Reshaping a nanobody against Yersinia pestis cytochrome b562

The target was the probable soluble cytochrome b562 1 of Yersinia pestis. The site lay on a largely helical face, where helices from the two ends of the chain presented aliphatic side chains among polar and charged ones. All structures and outcomes here were computed, so each statement about binding is a prediction with no measured affinity behind it.

Target sequence: ASLQDDMNILIANLGIVSSSTDTKVITSSLEKMRNAALDAQKAIPPKLEGKAEDSPEIKDYRHGFDLLIEQIDKTKQWAEEGNIQEVKKSVGEVINIRNTYHSRYR

Starting nanobody sequence: QLQLVESGGGLVQAGGSMRLSCAASGSVSGYVMGWHRQAPGKQRELVAAIFYGETVYDDSVKGRFTISRDNTKNTVYLQMNSLKVEDTAVYYCARANPNDFVFGYWGQGTQVTVSS

Modelled complex:
């Protein structure tokens, strides 16, 4: 999928996770978000075209997705434990990470 | 204040089809829009959501329900096919806030009753 498609998938599912209290729905949406993030991580955003694969900018871009995926996995663990309060807190951190790196590399 | 008004609900036989509409008083373009449902005695649950060209469905309705929108009419649709008795619920249209993606705007709901 394109980088834009992946980001749209992530956002659509983020809205679902933010609003749901059903742990099965939350877990399913988080897995879709995780897969979209992994695919997006492989892309080169337009702002970084021409940069070397080992450049600081490409490394930071990919590290942002590492952080995002790590937080998604923490959120999924909370959902599997049935702890909806912690899920909602963790989703807030997913949003913060996404907003930081979206602003930086959009 | 954004208003969301659902219509199209009613009584339908199991195996039947129904289309719900959600008329918005403002733009639906560029927002996460969703359909939720609440069956008696159960928590409200997401059914489907749409953001630009991307759609997401609860597993229980995947392949049977289709969310779509008409941006020129500021309207969101839910096409429901192969309806089951367990689809009986009040269906709500919602729009998420753009900053935190929490659904913050809700319609009044429309009843869908699926009889065997």
């Amino acid at each position: 999928a394109s980088l834009q498609d992946d980001m749209n998938i992530l956002i659509a599912n983020l809205g679902i996770v933010s609003s749901s209290t059903d742990t099965k729905v939350i877990t399913s949406s988080l897995e879709k978000m995780r897969n979209a993030a992994l695919d997006a991580q492989k892309a080169i955003p337009p702002k970084l075209e021409g940069k070397a694969e080992d450049s600081p900018e490409i490394k930071d871009y990919r590290h942002g997705f590492d952080l995002l995926i790590e937080q998604i996995d923490k959120t999924k663990q909370w959902a599997e434990e049935g702890n909806i309060q912690e899920v909602k807190k963790s989703v807030g951190e997913v949003i913060n990470i996404r907003n930081t790196y979206h602003s930086r590399y959009r | 204040q954004l208003q969301l008004v659902e219509s199209g609900g009613g009584l339908v036989q199991a195996g039947g089809s129904m289309r719900l509409s959600c008329a918005a008083s403002g733009s639906v373009s560029g927002y996460v829009m969703g359909w939720h449902r609440q069956a008696p005695g159960k928590q409200r649950e997401l059914v489907a959501a749409i953001f630009y060209g991307e759609t997401v469905y609860d597993d229980s309705v995947k392949g049977r329900f289709t969310i779509s929108r008409d941006n020129t009419k500021n309207t969101v649709y839910l096409q429901m096919n192969s309806l089951k008795v367990e689809d009986t619920a009040v269906y709500y249209c919602a729009r998420a806030n753009p900053n935190d993606f929490v659904f913050g705007y809700w319609g009044q709901g429309t009843q869908v009753t699926v009889s065997s």

Residues are numbered sequentially along each chain, without an antibody numbering scheme. In the starting model, the binder's CDR2 loop lay against target Asn8, Ile9, Ile11, Asn13 and Ile16, while CDR3 reached target Ile11, Leu14, Ser19 and Ile95. From the framework, Leu46 rested on target Ile16 and Gln43 hydrogen-bonded to target Thr21. In each round, a script made one or more swaps in the parent, meaning the best design so far.

Round 1 tried Y52G in CDR2, removing a tyrosine that lay against target Asn8. Taken alone, the variant was predicted to bind about as tightly as the parent, which was retained. Gly52 only grazed Asn8, and the hydrogen bond from binder Gln43 to target Thr21 disappeared. Apparently neither the ring nor that bond was contributing much.

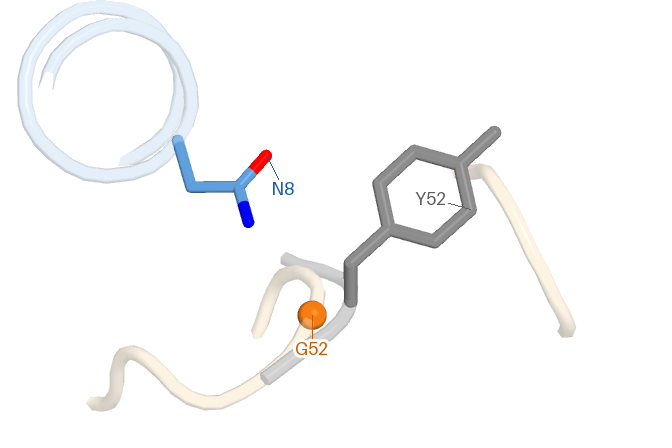
The Y52G swap beside target Asn8, with the old side chain in gray, the new residue in orange and the target in blue. Throughout, dashed lines are the polar contacts of just the one model drawn; the text follows the consensus of the predictions, so the two can differ.

Round 2 tried N99Y in CDR3, where the binder's asparagine lightly touched Ile95 and Asn99 of the target. The swap was a predicted loss for binding and was dropped. The variant found no reliable placement on the target, so its contacts could not be read. A bulky ring may have been hard to fit where the loop approached the helix.

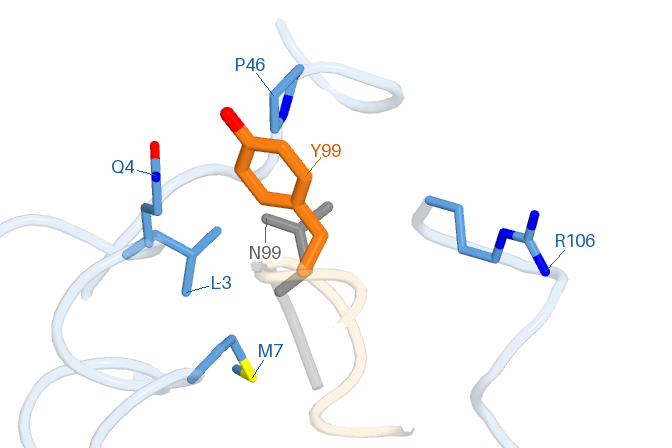
N99Y, with the parent laid onto the new pose and target Leu3, Gln4, Met7, Pro46 and Arg106 drawn.

Round 3 combined V32S+V56Y+D100M. Binder Val32 had brushed target Ile11, Val56 had sat against target Asn13 and Ile16, and Asp100 had just reached target Ser18 and Ile95. The variant was modelled as a worse binder than the parent and was set aside. Its docking was uncertain, and the loss could not be assigned to any one swap, although crowding by a tyrosine at position 56 was one possibility.

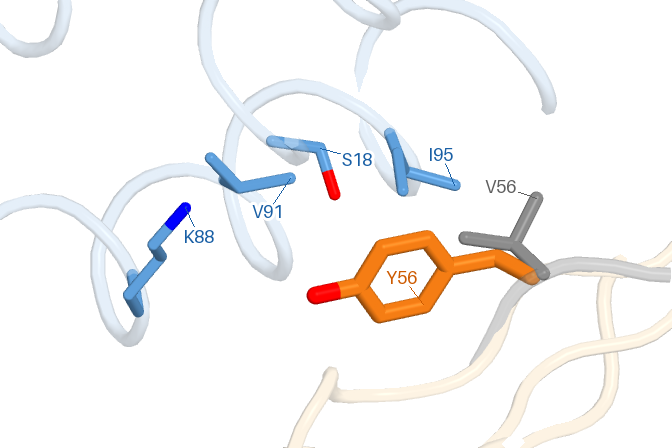
V56Y, with the parent superimposed on the new pose and target Ser18, Lys88, Val91 and Ile95 drawn.

Round 4 made F101S, replacing a CDR3 ring that lay across target Ile11, Leu14 and Ile95. On its own, this swap was expected to weaken binding, and the parent stayed. No dependable pose emerged. Serine was probably too short and polar to cover that hydrophobic patch or to reach other partners.

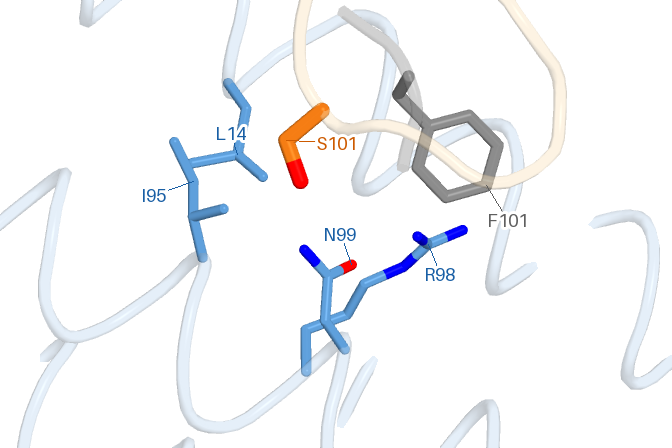
F101S, with the parent laid onto the new pose beside target Leu14, Ile95, Arg98 and Asn99.

Round 5 brought together V32L+Y52G+V102R. Binder Val32 and Val102 had made glancing contacts with target Ile11 and Ser18, respectively, and Tyr52 had leaned on target Asn8. The combination was a large predicted gain for binding and became the parent. Leu32 now skimmed target Ile11, Ala12 and Gly15, Gly52 grazed Asn8, and Arg102 just reached Lys88. Binder Phe101 gained packing against target Arg98, while Gln43 lost its bond to target Thr21 and Val56 left target Asn13.

These modest changes did not fully explain so large a gain. The longer leucine may have filled space over the small target residues Ala12 and Gly15. Since Y52G alone had been neutral, the other swaps or their combination with it probably mattered, but neither was tested separately.

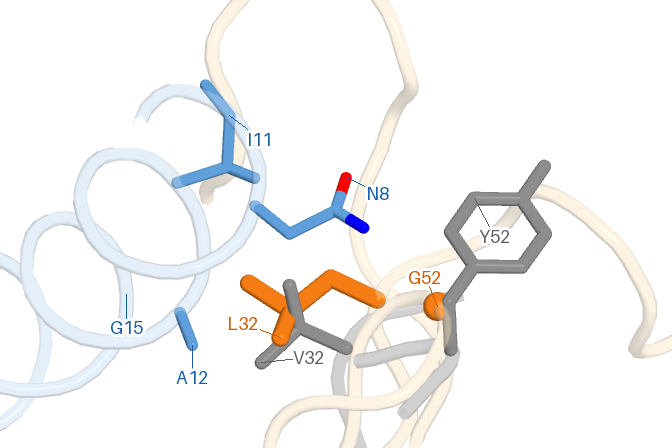
V32L and Y52G with target Asn8, Ile11, Ala12 and Gly15.

Round 6 tried A96N at a CDR3 position with no persistent target contact. The variant was computed to be about as good a binder as the parent and was not carried forward. Asn96 also stayed clear of the target. Binder Asp100 and Arg102 both settled against target Ile95, suggesting that the loop could shift a little without much benefit.

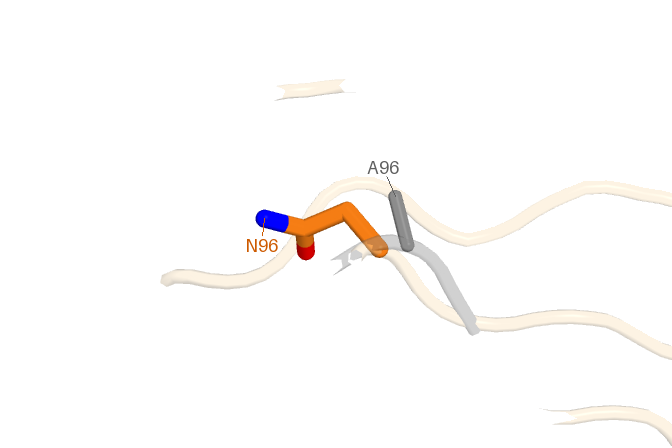
A96N, with no target residue close enough to be drawn.

Round 7 made F103H in CDR3, where the phenylalanine by then only brushed target Gly15 and Ser19. Taken alone, the variant was predicted to bind more tightly than the parent, and it took over. His103 had no steady target contact. Elsewhere, binder Val56 regained target Asn13, Asp59 met target Val25 and Pro98 met target Ile11, while Phe101 left target Arg98. The benefit therefore seemed indirect: a smaller, more polar ring may have let the neighboring parts of the binder seat better.

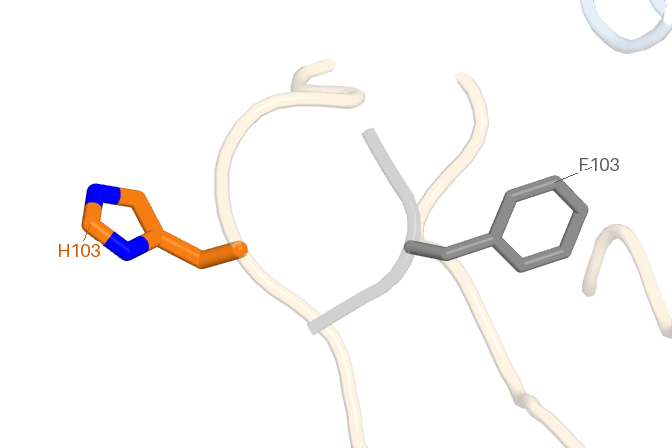
F103H, with the parent laid onto the new pose and no target residue near enough to show.

Round 8 tried F51V in CDR2, where the ring covered target Asn8, Ile11 and Ala12. The swap was a large predicted loss for binding and was discarded. Val51 kept only Asn8. Binder Leu32 gained target Ala12, Phe101 gained target Val91, and Leu46 traded packing on target Ser19 for a backbone hydrogen bond, while the contacts with target Asn13 and Val25 vanished. Valine was likely too short to span the helix surface to Ile11, so hydrophobicity without reach did not seem to suffice.

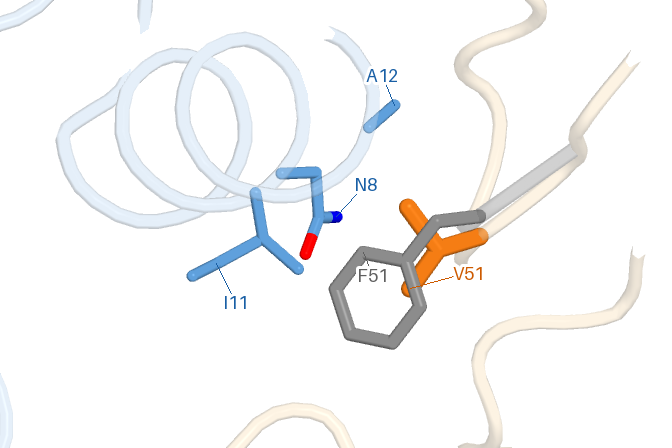
F51V with target Asn8, Ile11 and Ala12.

Round 9 combined L32Q+E54I+D58W. Binder Leu32 had skimmed target Ile11, Ala12 and Gly15, Glu54 had rested on target Asn8 and Ile9, and Asp58 had lightly touched target Ile16, Ser20 and Val25. The variant was modelled as a far worse binder, so the parent stood. There was no trustworthy pose to inspect. An amide facing a nonpolar surface or a bulky tryptophan in place of aspartate could have been responsible, but the swaps were not separated.

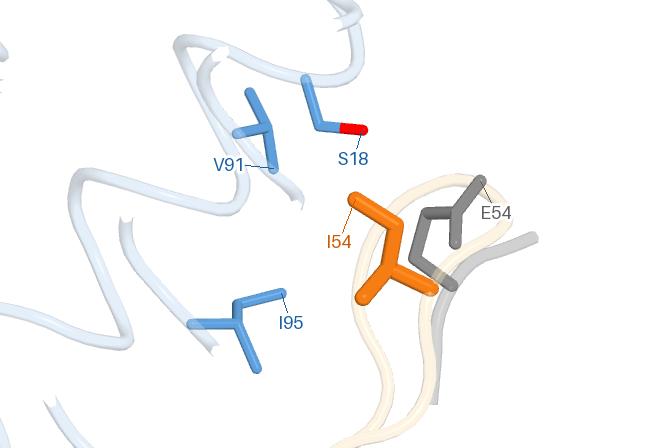
E54I, with the parent superimposed on the new pose and target Ser18, Val91 and Ile95 drawn.

Round 10 made V28I in CDR1, at a valine with no steady hold on the target. By itself, the swap was expected to leave binding about where it was, and it was not kept. Ile28 likewise made no lasting contact, and the interface was unchanged, presumably because the added carbon lay outside it.

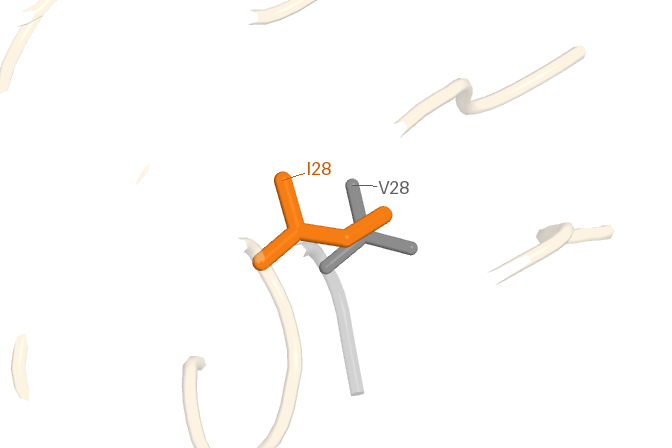
V28I, with no target residue within drawing distance.

Round 11 tried F101Q, with the binder's ring now lying on target Leu14, Gly15, Ser18 and Ile95. The swap was binding-neutral in the prediction, and phenylalanine stayed. Gln101 still packed against target Leu14 and hydrogen-bonded to target Arg98 and the Ile11 backbone. Binder Pro98 gained a backbone hydrogen bond to Arg98 as binder Asn99 lost its bond there, and Arg102 reached target Val91. Packing by binder Phe51 on target Ala12 and Val56 on target Asn13 was lost, and binder Asp58 approached the like-charged target Asp22. Unlike serine, glutamine seemed long enough to hold Leu14 and offset lost packing with polar bonds.

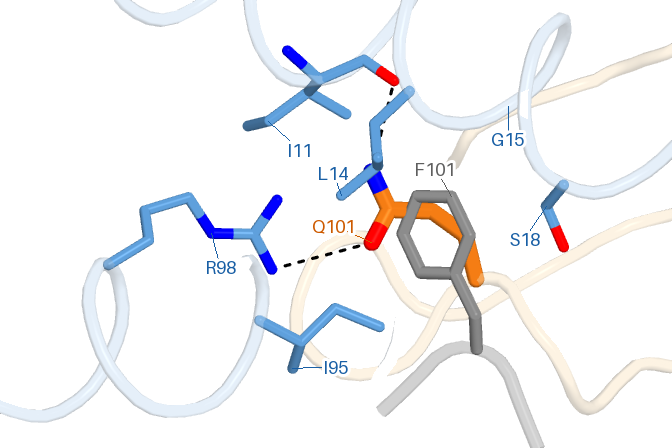
F101Q among target Ile11, Leu14, Gly15, Ser18, Ile95 and Arg98.

Round 12 joined F51Y+Y57M+F101H. Binder Phe51 had covered target Asn8, Ile11 and Ala12, Tyr57 had grazed target Ile16, and Phe101 had spanned target Leu14, Gly15, Ser18 and Ile95. The variant was computed to be a far worse binder than the parent and was dropped. Tyr51 kept Asn8 and Ile11, Met57 had no steady contact, and His101 held only Ile95.

Binder Leu32 gained target Ala12 and Gln43 regained target Thr21, but contacts with target Ser19, Val25 and Arg98 were lost, and binder Asp58 again neared target Asp22. Uncovering Leu14 was a plausible cost, though no single swap could be blamed.

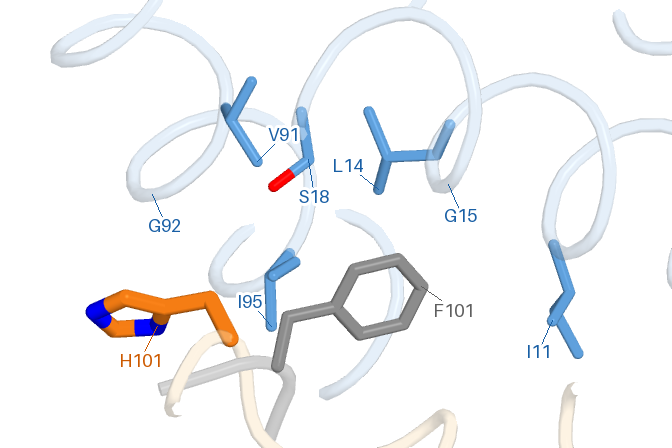
F101H among target Ile11, Leu14, Gly15, Ser18, Val91, Gly92 and Ile95.

Round 13 made N99D. The binder's asparagine had hydrogen-bonded to target Arg98 and made a backbone hydrogen bond with target Asn99. Taken alone, the variant was predicted to bind more tightly, and it became the parent. Asp99 preserved the backbone bond and formed a salt bridge with Arg98, with no contact changes elsewhere. The gain most likely came from placing a complementary charge on a side chain of nearly the same shape, which tyrosine had not offered.

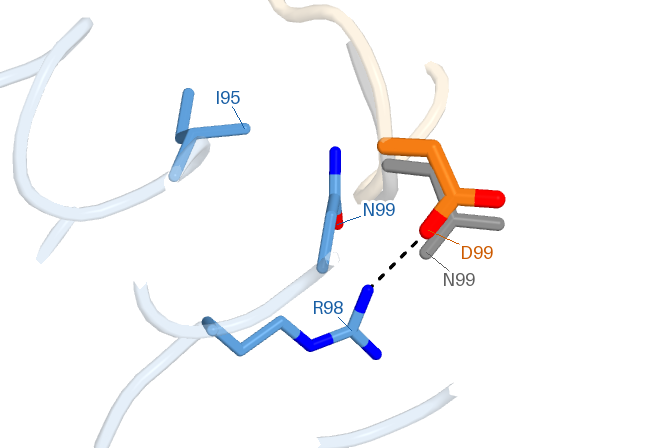
N99D with target Ile95, Arg98 and Asn99.

Round 14 combined F51L+E54I+F101V. Binder Phe51 had covered target Asn8, Ile11 and Ala12, Glu54 had lain on target Asn8 and Ile9 near the like-charged Asp5, and Phe101 had touched target Leu14, Ser18 and Ile95. The set was a predicted gain for binding and was carried forward. Leu51 held Asn8 and Ile11, Ile54 packed against Asp5, Asn8 and Ile9, and Val101 sat on Leu14 and Gly15. Binder Leu32 gained target Ala12 and Arg102 covered target Val91 and Ile95, while contacts with target Asn13 and Val25 lapsed.

Isoleucine may have relieved repulsion from Asp5, leucine kept the reach to Ile11 that valine had lacked at position 51, and a smaller residue 101 may have made room for Arg102. None could be credited alone, and E54I had also been part of the unfavorable set in round 9.

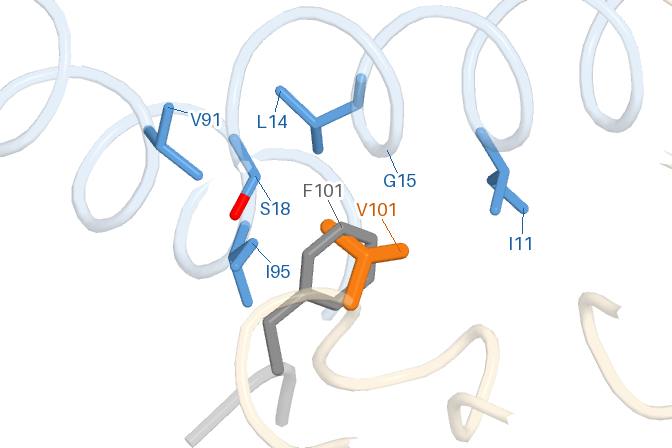
F101V among target Ile11, Leu14, Gly15, Ser18, Val91 and Ile95.

The best design overall came from round 14. It carried V32L+F51L+Y52G+E54I+N99D+F101V+V102R+F103H, had a confidently modelled interface, and was predicted to bind far better than the starting nanobody.

Final sequence: QLQLVESGGGLVQAGGSMRLSCAASGSVSGYLMGWHRQAPGKQRELVAAILGGITVYDDSVKGRFTISRDNTKNTVYLQMNSLKVEDTAVYYCARANPDDVRHGYWGQGTQVTVSS

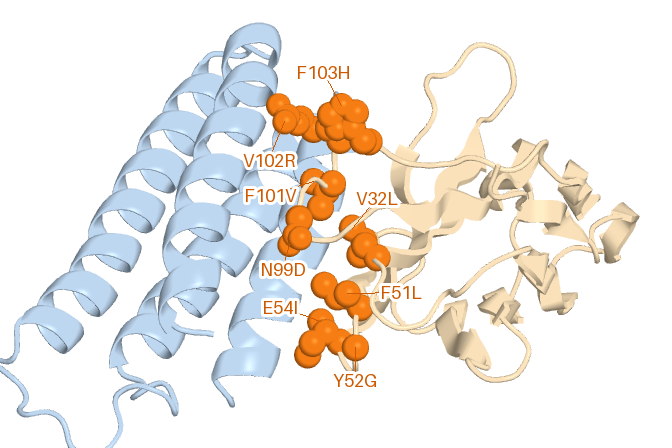
The whole final complex, with the target in pale blue, the binder in pale orange and the side chains that differ from the start as orange spheres.

The predictions favored a mostly aliphatic binder surface along the target's first helix, together with a charge pair on the neighboring one. The clearest single-swap evidence supported aspartate at binder position 99, facing target Arg98, and histidine over phenylalanine at 103. Position 51 appeared to need a hydrophobic side chain long enough to reach target Ile11, such as phenylalanine or leucine. Position 101 accepted phenylalanine, glutamine or, in combination, valine, all of which stayed on target Leu14.

With support only from combined swaps, the models also favored binder Leu32 over target Ala12, an uncharged Ile54 beside target Asp5 and Ile9, and Arg102 stretched across target Val91 and Ile95. Binder Leu46 and Val56 covered target Ile16 in both the starting and final designs, while the swaps at 28, 52 and 96 made little difference alone. The predictions argued against valine at 51, serine at 101 and tyrosine at 99, and, less certainly, against polar residues at 32 or large rings at 56 and 58.